The target is a Rhodobacterales protein annotated as transcription elongation factor GreA/GreB, C-terminal, possibly a single domain of it.

Target sequence: MFNAPIPKPSHYETFRQRVRRATSRRGYFLTTKDRRGIQTLLDTQGTRFAANPPMLQGFLRHKLRISAHVDEPVPSDLAISGRLVSYMISGEGARSGVLSLDPLPHPGNILVTSLLGATLIGMRALQKVPLLREDGQIDTVVVLDVSPNAT

Starting nanobody, numbered sequentially along its chain: QVQLQESGGGLVQAGGSLRLSCAASGRTFSTVFMGWFRQAPGKEREFVAAIFSSSGRTYDADSVKGRFAISRDNAKNTVYLQMNSLKPEDTAVYYCAADVLLYEGGIRYFEYYWGQGTQVTVSS

Folding the sequences together gives this model.
């Protein structure tokens, strides 16, 4: 089917509420580089965001507002751009990818302009948060491990 | 690429222990993590445990936490699953798996490799 479903504004509202609950004790941490990178993606005309783009952009703006800053030394278990992130989504096996601020798709990259990448950036190992799927389902994602960029 | 060879399965009484081994060969320095999955008859394959190559961190599924322990011998490129306090519901085929980082045509990507599986049967 060429017209796969995309999440509706109501799905994003539910998702944001669950994220707030999930992060009330432990929030997100963003480096200066990632904050600038996310802001650049949001400000650049023509950046392609996945799913429902205006809603995903709103989620990223919210993450910028609520995230704590982190400076050097960056915790080794923090999911930042350029690091290899291993994660598990409820009902799926463990997967890995390199978190990327580049909006162009590449195999092995998890784009911050995607639902998954927008969710993972700023998480720490063993943190569990809601993940909005393209069909509007809300799963749980956990970061299993974070390591330096591969090779 | 990467070849995985499991061993150590068998028949054991409830409350007993087994140790599974998975020997990796090939391009093992590209491995992101190695781990174990299991599949009982009529059920979906489920995650059991993983160990991450760079950090040495381990993660165990809730159903086995406190009973199973994954470990690694880097000198032998071998991953072990120590299974203690075994229960009949642990009966399954246990598969070794590896998530491997590959480079082709200047593009990096991840590929999963699976072993053939080893049967674990826990009798009451």
């Amino acid at each position: 089917m060429f017209n796969a479903p995309i999440p509706k504004p109501s799905h994003y509202e539910t998702f944001r509420q669950r994220v707030r609950r999930a992060t009330s004790r432990r929030g997100y941490f963003l480096t200066t580089k990632d904050r600038r990178g996310i802001q650049t993606l949001l400000d650049t005309q023509g950046t392609r965001f996945a799913a429902n783009p205006p809603m995903l952009q709103g989620f990223l703006r919210h993450k910028l507002r609520i995230s704590a800053h982190v400076d050097e030394p960056v915790p080794s278990d923090l999911a930042i751009s350029g690091r290899l992130v291993s994660y598990m989504i409820s009902g799926e096996g463990a997967r890995s990818g390199v978190l990327s601020l580049d909006p162009l798709p590449h195999p092995g990259n998890i784009l911050v302009t995607s639902l998954l990448g927008a969710t993972l950036i700023g998480m720490r190992a063993l943190q569990k948060v809601p993940l909005l799927r393209e069909d509007g389902q809300i799963d749980t994602v956990v970061v299993l491990d974070v390591s330096p960029n591969a090779t | 690429q990467v070849q995985l060879q499991e061993s150590g399965g068998g028949l054991v009484q409830a409350g007993g222990s087994l140790r599974l081994s998975c020997a990796a060969s090939g391009r093992t320095f590209s491995t992101v993590f190695m781990g174990w999955f299991r599949q009982a008859p009529g059920k979906e394959r489920e995650f059991v445990a993983a160990i991450f190559s760079s950090s040495g961190r381990t993660y165990d599924a809730d159903s086995v936490k406190g009973r199973f322990a994954i470990s690694r011998d880097n000198a032998k490129n071998t991953v072990y699953l120590q299974m203690n306090s075994l229960k009949p519901e642990d009966t399954a085929v246990y598969y070794c798996a590896a998530d491997v980082l590959l480079y082709e045509g200047g593009i990096r990507y991840f590929e999963y490799y699976w072993g053939q599986g080893t049967q674990v049967t826990v009798s009451s």

All structures and effects on binding described here come from computation, not from experiment.

Round 1. What happens when the nanobody's CDR3 takes two mutations, aspartate 99 to glutamate and phenylalanine 110 to tyrosine?

Prediction: The variant is a far poorer predicted binder, with no reliable placement on the target. In the starting design, Asp99 hydrogen-bonds to target Ser96, and Phe110 rests against target Leu84, Ser96, Gly97 and Gly108. A longer acid or an added hydroxyl could upset this patch. The starting design remains the running best.

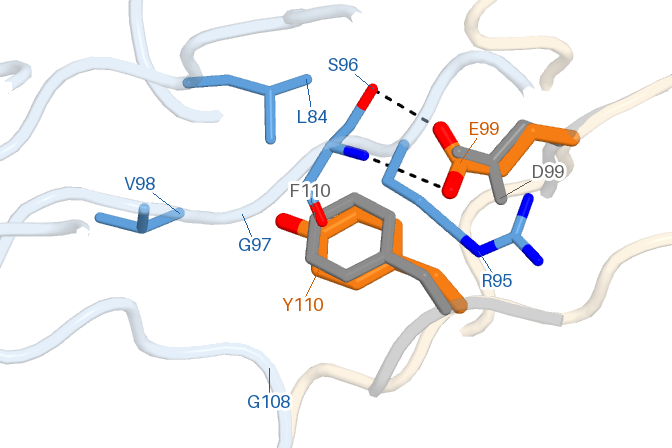
Positions 99 and 110 changing to glutamate and tyrosine near target Leu84, Ser96 and Gly108, with old side chains gray, new ones orange and target residues blue. Dashes in these pictures mark polar contacts in a single prediction; the text goes by what most predictions agree on, which may be fewer bonds.

Round 2. What about phenylalanine 52 to tyrosine, arginine 57 to serine and tyrosine 59 to arginine in CDR2, with tyrosine 103 to phenylalanine in CDR3?

Prediction: Together they are predicted to diminish binding sharply, and the binding mode becomes uncertain. Binder Phe52 and Tyr59 had covered a largely hydrophobic surface around target Leu144. Arg57 had formed a salt bridge with target Asp145, and Tyr103 a hydrogen bond with target Thr151. Too much changes to blame one mutation.

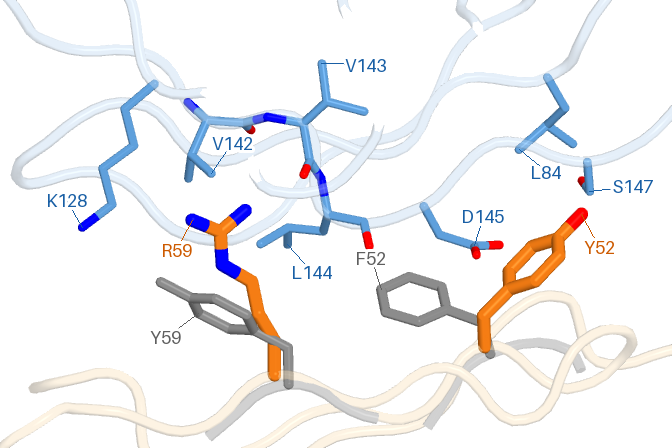
Tyr52 and Arg59, overlaid on the earlier pose, near target Val142, Leu144 and Asp145.

Round 3. How does the design fare with aspartate 99 to glutamine and isoleucine 107 to leucine, both in CDR3?

Prediction: This is a better predicted binder and becomes the running best. Gln99 still hydrogen-bonds to target Ser96, although the bond to that residue's backbone disappears. Leu107 keeps the contact with target Pro107 and also reaches His106. Either the neutral amide or the differently branched hydrophobic side chain could be responsible.

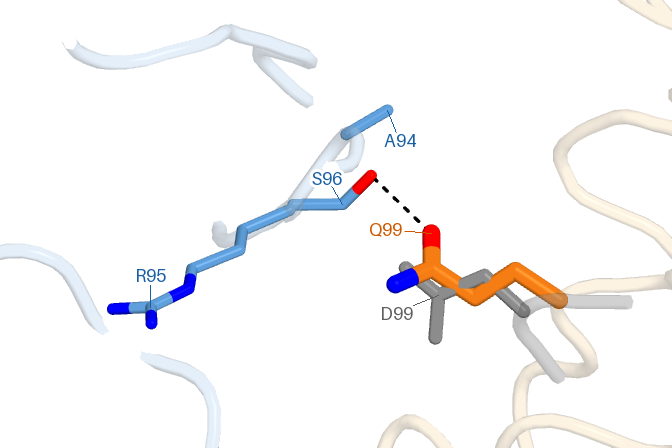
Aspartate 99 to glutamine, beside target Ala94, Arg95 and Ser96.

Round 4. What follows from valine 32 to glutamine in CDR1 and leucine 107 to tryptophan in CDR3?

Prediction: The pair is predicted to diminish binding greatly and is dropped. Binder Val32 had made a nonpolar contact with target Leu84, while Leu107 lay against target His106 and Pro107. A polar amide may suit the first spot badly, or a bulky ring the second, but no dependable pose emerges to show which.

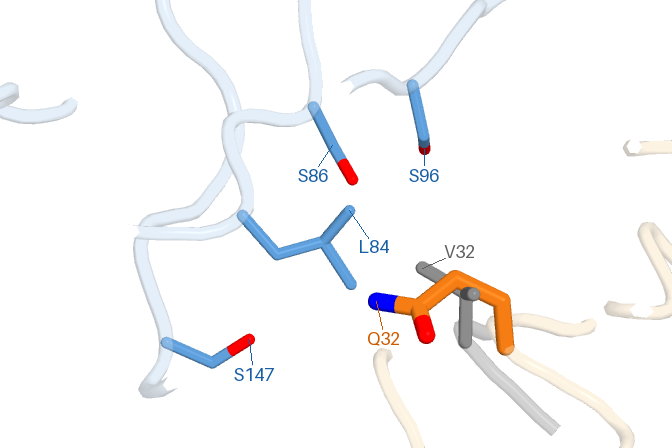
Valine 32 to glutamine, near target Leu84, Ser86 and Ser96.

Round 5. What does phenylalanine 110 to tyrosine do on its own?

Prediction: It makes a much poorer predicted binder and is not kept. Tyr110 still touches target Leu84 and Gly108 but loses Ser96 and Gly97, and binder Leu107 comes away from target Pro107. Glycines let a ring lie close to the backbone, and this snug site probably accommodates an added hydroxyl poorly. The same mutation may have contributed in round 1.

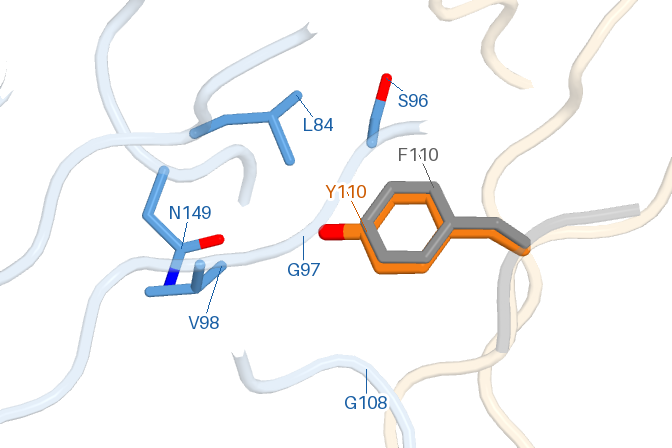
Phenylalanine 110 to tyrosine, among target Leu84, Ser96, Gly97 and Gly108.

Round 6. What is the effect of glutamate 104 to isoleucine in CDR3?

Prediction: The mutation is predicted to boost binding and joins the running best. Neither side chain makes a lasting contact with the target, so the contacts offer no direct explanation. Elsewhere, binder Arg108 gains a backbone-to-backbone hydrogen bond with target Gly108, while Tyr103 stops leaning on target Thr151. The loop may be settling differently.

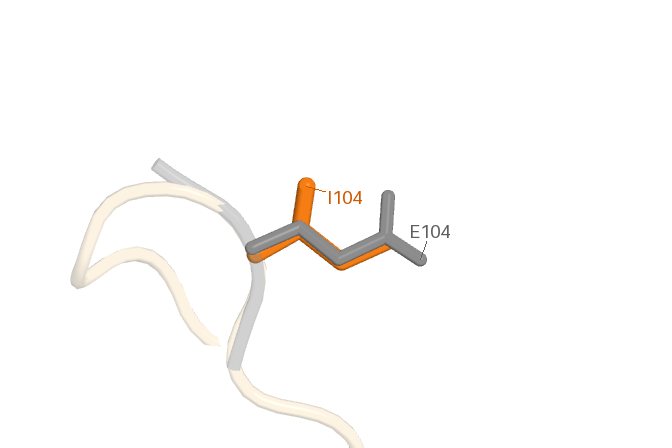
Glutamate 104 to isoleucine, with no target residue near enough to draw.

Round 7. What if valine 32 to tyrosine, phenylalanine 52 to tyrosine, tyrosine 59 to aspartate and leucine 107 to glutamine are combined across the CDRs?

Prediction: The result is a far poorer predicted binder, lacking a trustworthy pose, and is discarded. Each mutation adds polarity at a packing contact. Binder Tyr59, for example, had lain across target Met88, Leu126 and Leu144, where a short, charged aspartate would be costly to bury. Their separate effects are unknown.

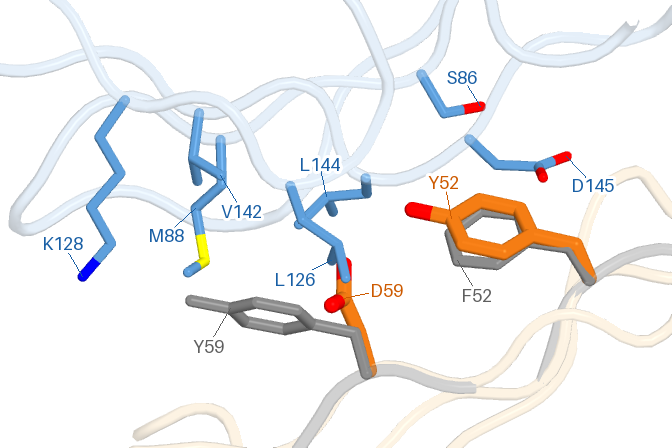
Asp59 and Tyr52, overlaid on the earlier pose, near target Ser86, Met88, Leu126 and Leu144.

Round 8. How does the design respond to serine 55 to aspartate in CDR2?

Prediction: This single mutation is predicted to diminish binding severely, so the serine stays. Ser55 had hydrogen-bonded to target Asp145, whereas Asp55 puts a negative charge beside that acid. The nanobody shifts, and its Arg57 loses contact with target Ala125. Repulsion between the carboxylates is the likely cause.

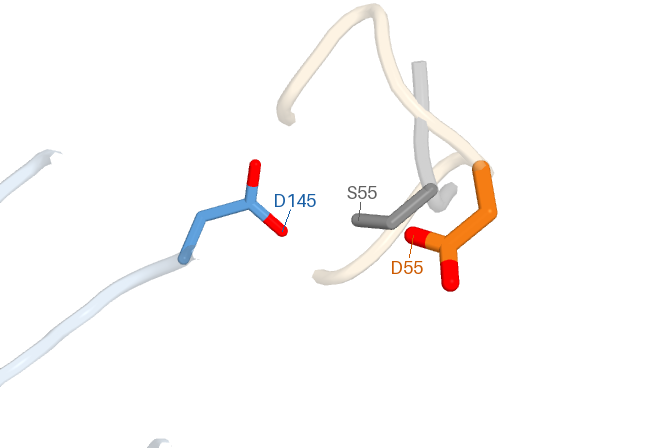
Serine 55 to aspartate, next to target Asp145.

Round 9. What comes of arginine 57 to histidine and tyrosine 59 to phenylalanine, both in CDR2?

Prediction: The variant is a poorer predicted binder and is set aside. Arg57 had touched target Ala125 and formed a salt bridge with Asp145, but the shorter, mostly neutral histidine only grazes Asp145. Phe59 retains target Met88, Leu126 and Leu144 and adds Val142. The lost charge pairing is the likelier explanation, though neither mutation is tried alone.

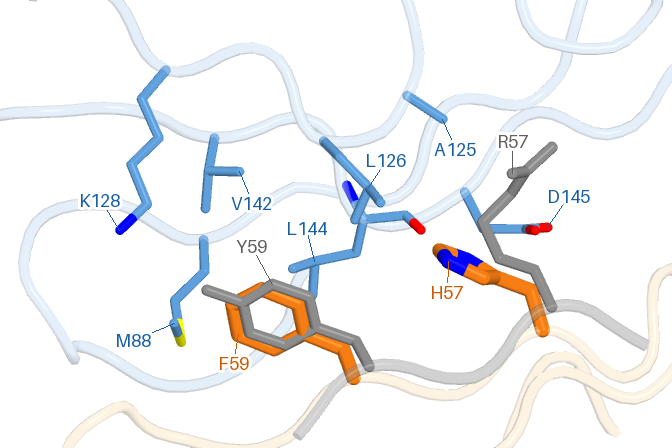
His57 and Phe59, near target Met88, Leu126, Leu144 and Asp145.

Round 10. What happens with methionine 34 to threonine in CDR1, serine 54 to glutamate and serine 55 to threonine in CDR2, and tyrosine 112 to arginine in CDR3?

Prediction: The set is predicted to boost binding, and all four mutations enter the running best. Glu54 rests on target Ser147 and Pro148, which the serine only brushed. Thr55 preserves the hydrogen bond to target Asp145 and also packs against it, plausibly through its extra methyl group.

Arg112 keeps the hydrogen bond to the backbone of target Ala94, a residue that framework Phe47 now touches too. Position 34 has no steady contact before or after. Closer CDR2 packing may help, but no mutation can be credited individually.

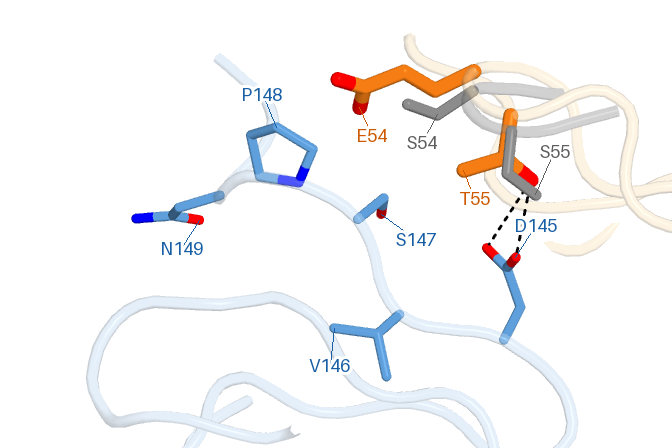
Serines 54 and 55 to glutamate and threonine, beside target Asp145, Ser147 and Pro148.

Round 11. What about tyrosine 59 to phenylalanine in CDR2, plus arginine 108 to isoleucine, phenylalanine 110 to serine and arginine 112 to tryptophan in CDR3?

Prediction: A much poorer predicted binder results, with no credible docking, and it is not retained. Binder Arg108 had lain against target Val98 and hydrogen-bonded to Gly108 and Asn109. Isoleucine has no polar side chain to offer there, and serine cannot fill the space of the Phe110 ring. Either could matter, as could the other mutations.

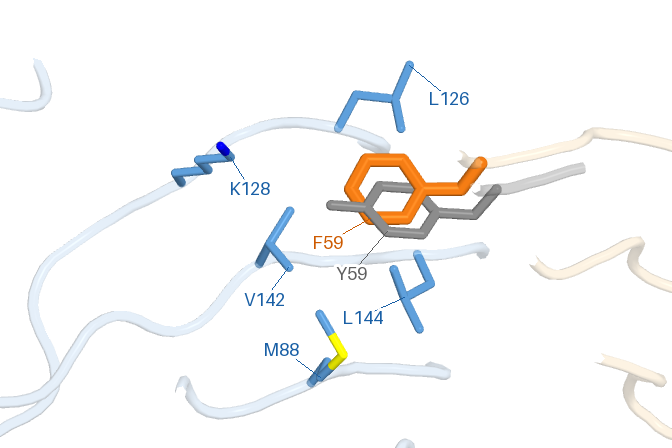
Tyrosine 59 to phenylalanine, near target Met88, Leu126, Val142 and Leu144.

Round 12. How does arginine 57 to histidine in CDR2 fare alongside leucine 101 to isoleucine, leucine 107 to alanine and arginine 112 to alanine in CDR3?

Prediction: These mutations are predicted to diminish binding greatly, leaving the running best unchanged. His57 makes a hydrogen bond to target Asp145 in place of the salt bridge, and Ala112 loses the bond to target Ala94. Ala107 still meets target Pro107, and position 101 still only skims target Leu84. The changes at 57 and 112 are thus the most visible suspects.

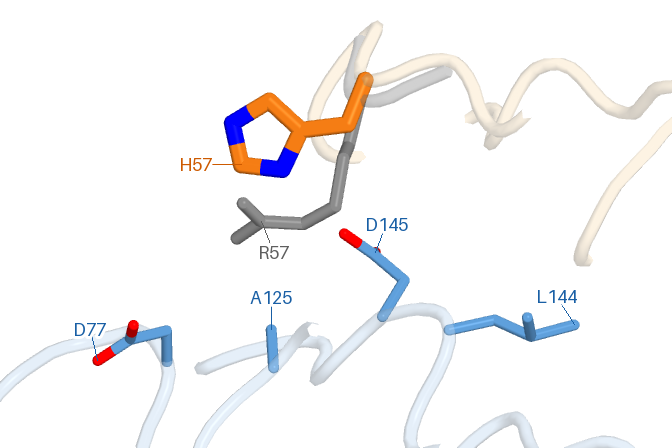
Arginine 57 to histidine, near target Ala125, Leu144 and Asp145.

Round 13. What follows from tyrosine 59 to phenylalanine in CDR2, with tyrosine 103 to phenylalanine, arginine 108 to tyrosine and phenylalanine 110 to serine in CDR3?

Prediction: The combination is a far poorer predicted binder and is dropped, its pose unresolved. Binder Tyr103 had only a faint contact with target Thr151 left to lose. As in round 11, replacing Arg108 and Phe110 together probably disrupts the hold on target residues 96 to 98, 108 and 109.

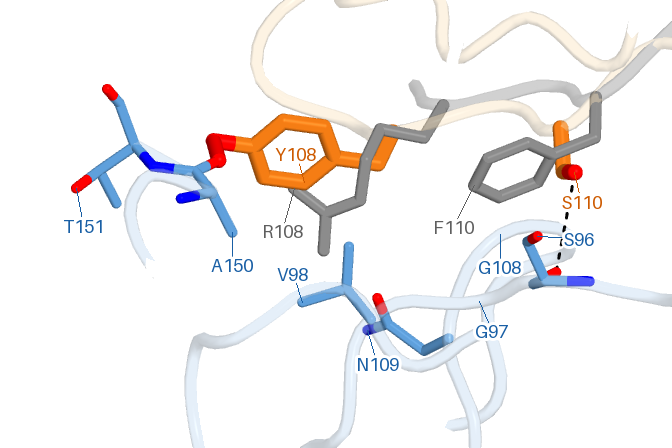
Tyr108 and Ser110, near target Ser96, Val98, Gly108 and Asn109.

Round 14. What is the effect of serine 30 to threonine in CDR1 and arginine 108 to tryptophan in CDR3?

Prediction: Binding is predicted to diminish steeply, and neither mutation is kept. Binder Ser30 had no stable target contact, so suspicion falls on position 108. A rigid indole may be unable to copy arginine's flexible reach across target Val98 and Asn109, although the modelled complex is too uncertain to confirm this.

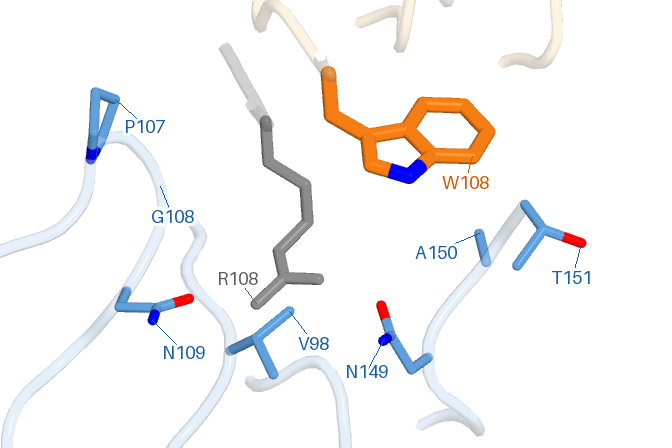
Arginine 108 to tryptophan, overlaid on the earlier pose, near target Val98, Gly108 and Asn109.

Round 15. What if CDR3 takes glutamine 99 to leucine and arginine 112 to tyrosine?

Prediction: This is a much poorer predicted binder, without a settled pose, and is discarded. Gln99 had been only lightly touching target Ser96, and Arg112 bonded to the backbone of target Ala94. Tyrosine made that same bond in earlier designs, so a nonpolar leucine beside Ser96 may be the greater problem.

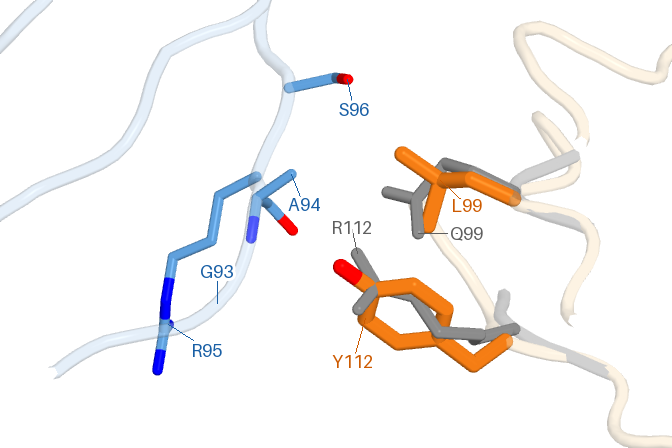
Tyr112 and Leu99, overlaid on the earlier pose, near target Ala94, Arg95 and Ser96.

Round 16. What comes of glutamine 99 to serine and leucine 101 to valine, both in CDR3?

Prediction: The pair is predicted to diminish binding heavily and is not adopted; no convincing pose is found. The original side chains only grazed target Ser96 and Leu84, respectively, so the contacts do not explain a loss this large. Shortening both might alter the loop's shape.

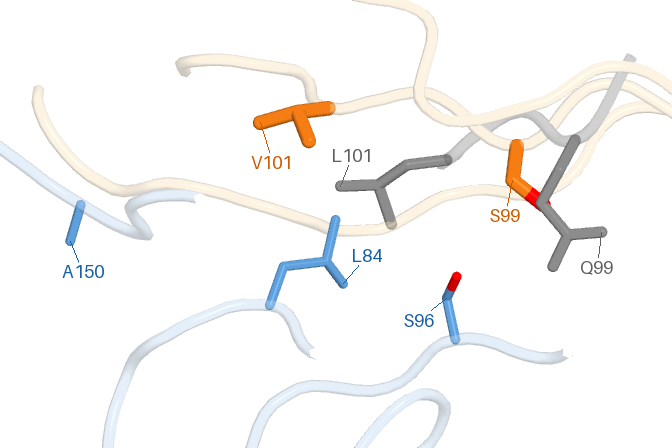
Ser99 and Val101, near target Leu84, Ser96 and Ala150.

The overall best is the round 10 design, a far better predicted binder than the start, with a confidently modelled interface. It carries Thr34, Glu54, Thr55, Gln99, Ile104, Leu107 and Arg112.

Final sequence: QVQLQESGGGLVQAGGSLRLSCAASGRTFSTVFTGWFRQAPGKEREFVAAIFSETGRTYDADSVKGRFAISRDNAKNTVYLQMNSLKPEDTAVYYCAAQVLLYIGGLRYFERYWGQGTQVTVSS

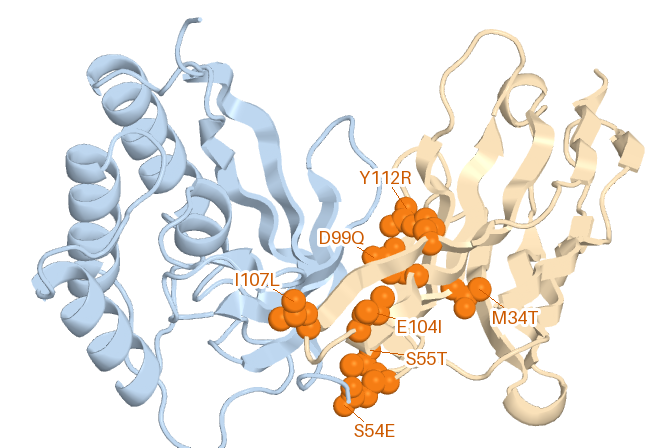
The whole final complex, with the target pale blue, the nanobody pale orange and side chains that differ from the start as orange spheres.

Against this target, the predictions favor aromatic residues at binder positions 52 and 59, covering the strand surface of target Ser86, Met88, Leu126, Val142 and Leu144, with framework Phe47 alongside. Around target Asp145, they favor a small hydroxyl-bearing residue at 55 and arginine at 57. Binder Glu54 lies against target Ser147 and Pro148, and framework Asp62 pairs with target Lys128.

In CDR3, they favor phenylalanine at 110 against target Leu84, Ser96, Gly97 and Gly108, and arginine at 108 along target Val98, Gly108 and Asn109. The best design also has leucine at 107 on target Pro107, a hydrogen bond from 112 to the Ala94 backbone, and glutamine at 99. Isoleucine is preferred to glutamate at 104 despite making no steady contact.

The clearest things to avoid, each computed as a single mutation, are aspartate at 55 and tyrosine at 110. Combined mutations also argue, less certainly, against replacing Arg57 or Arg108 and against adding polarity at the hydrophobic contacts.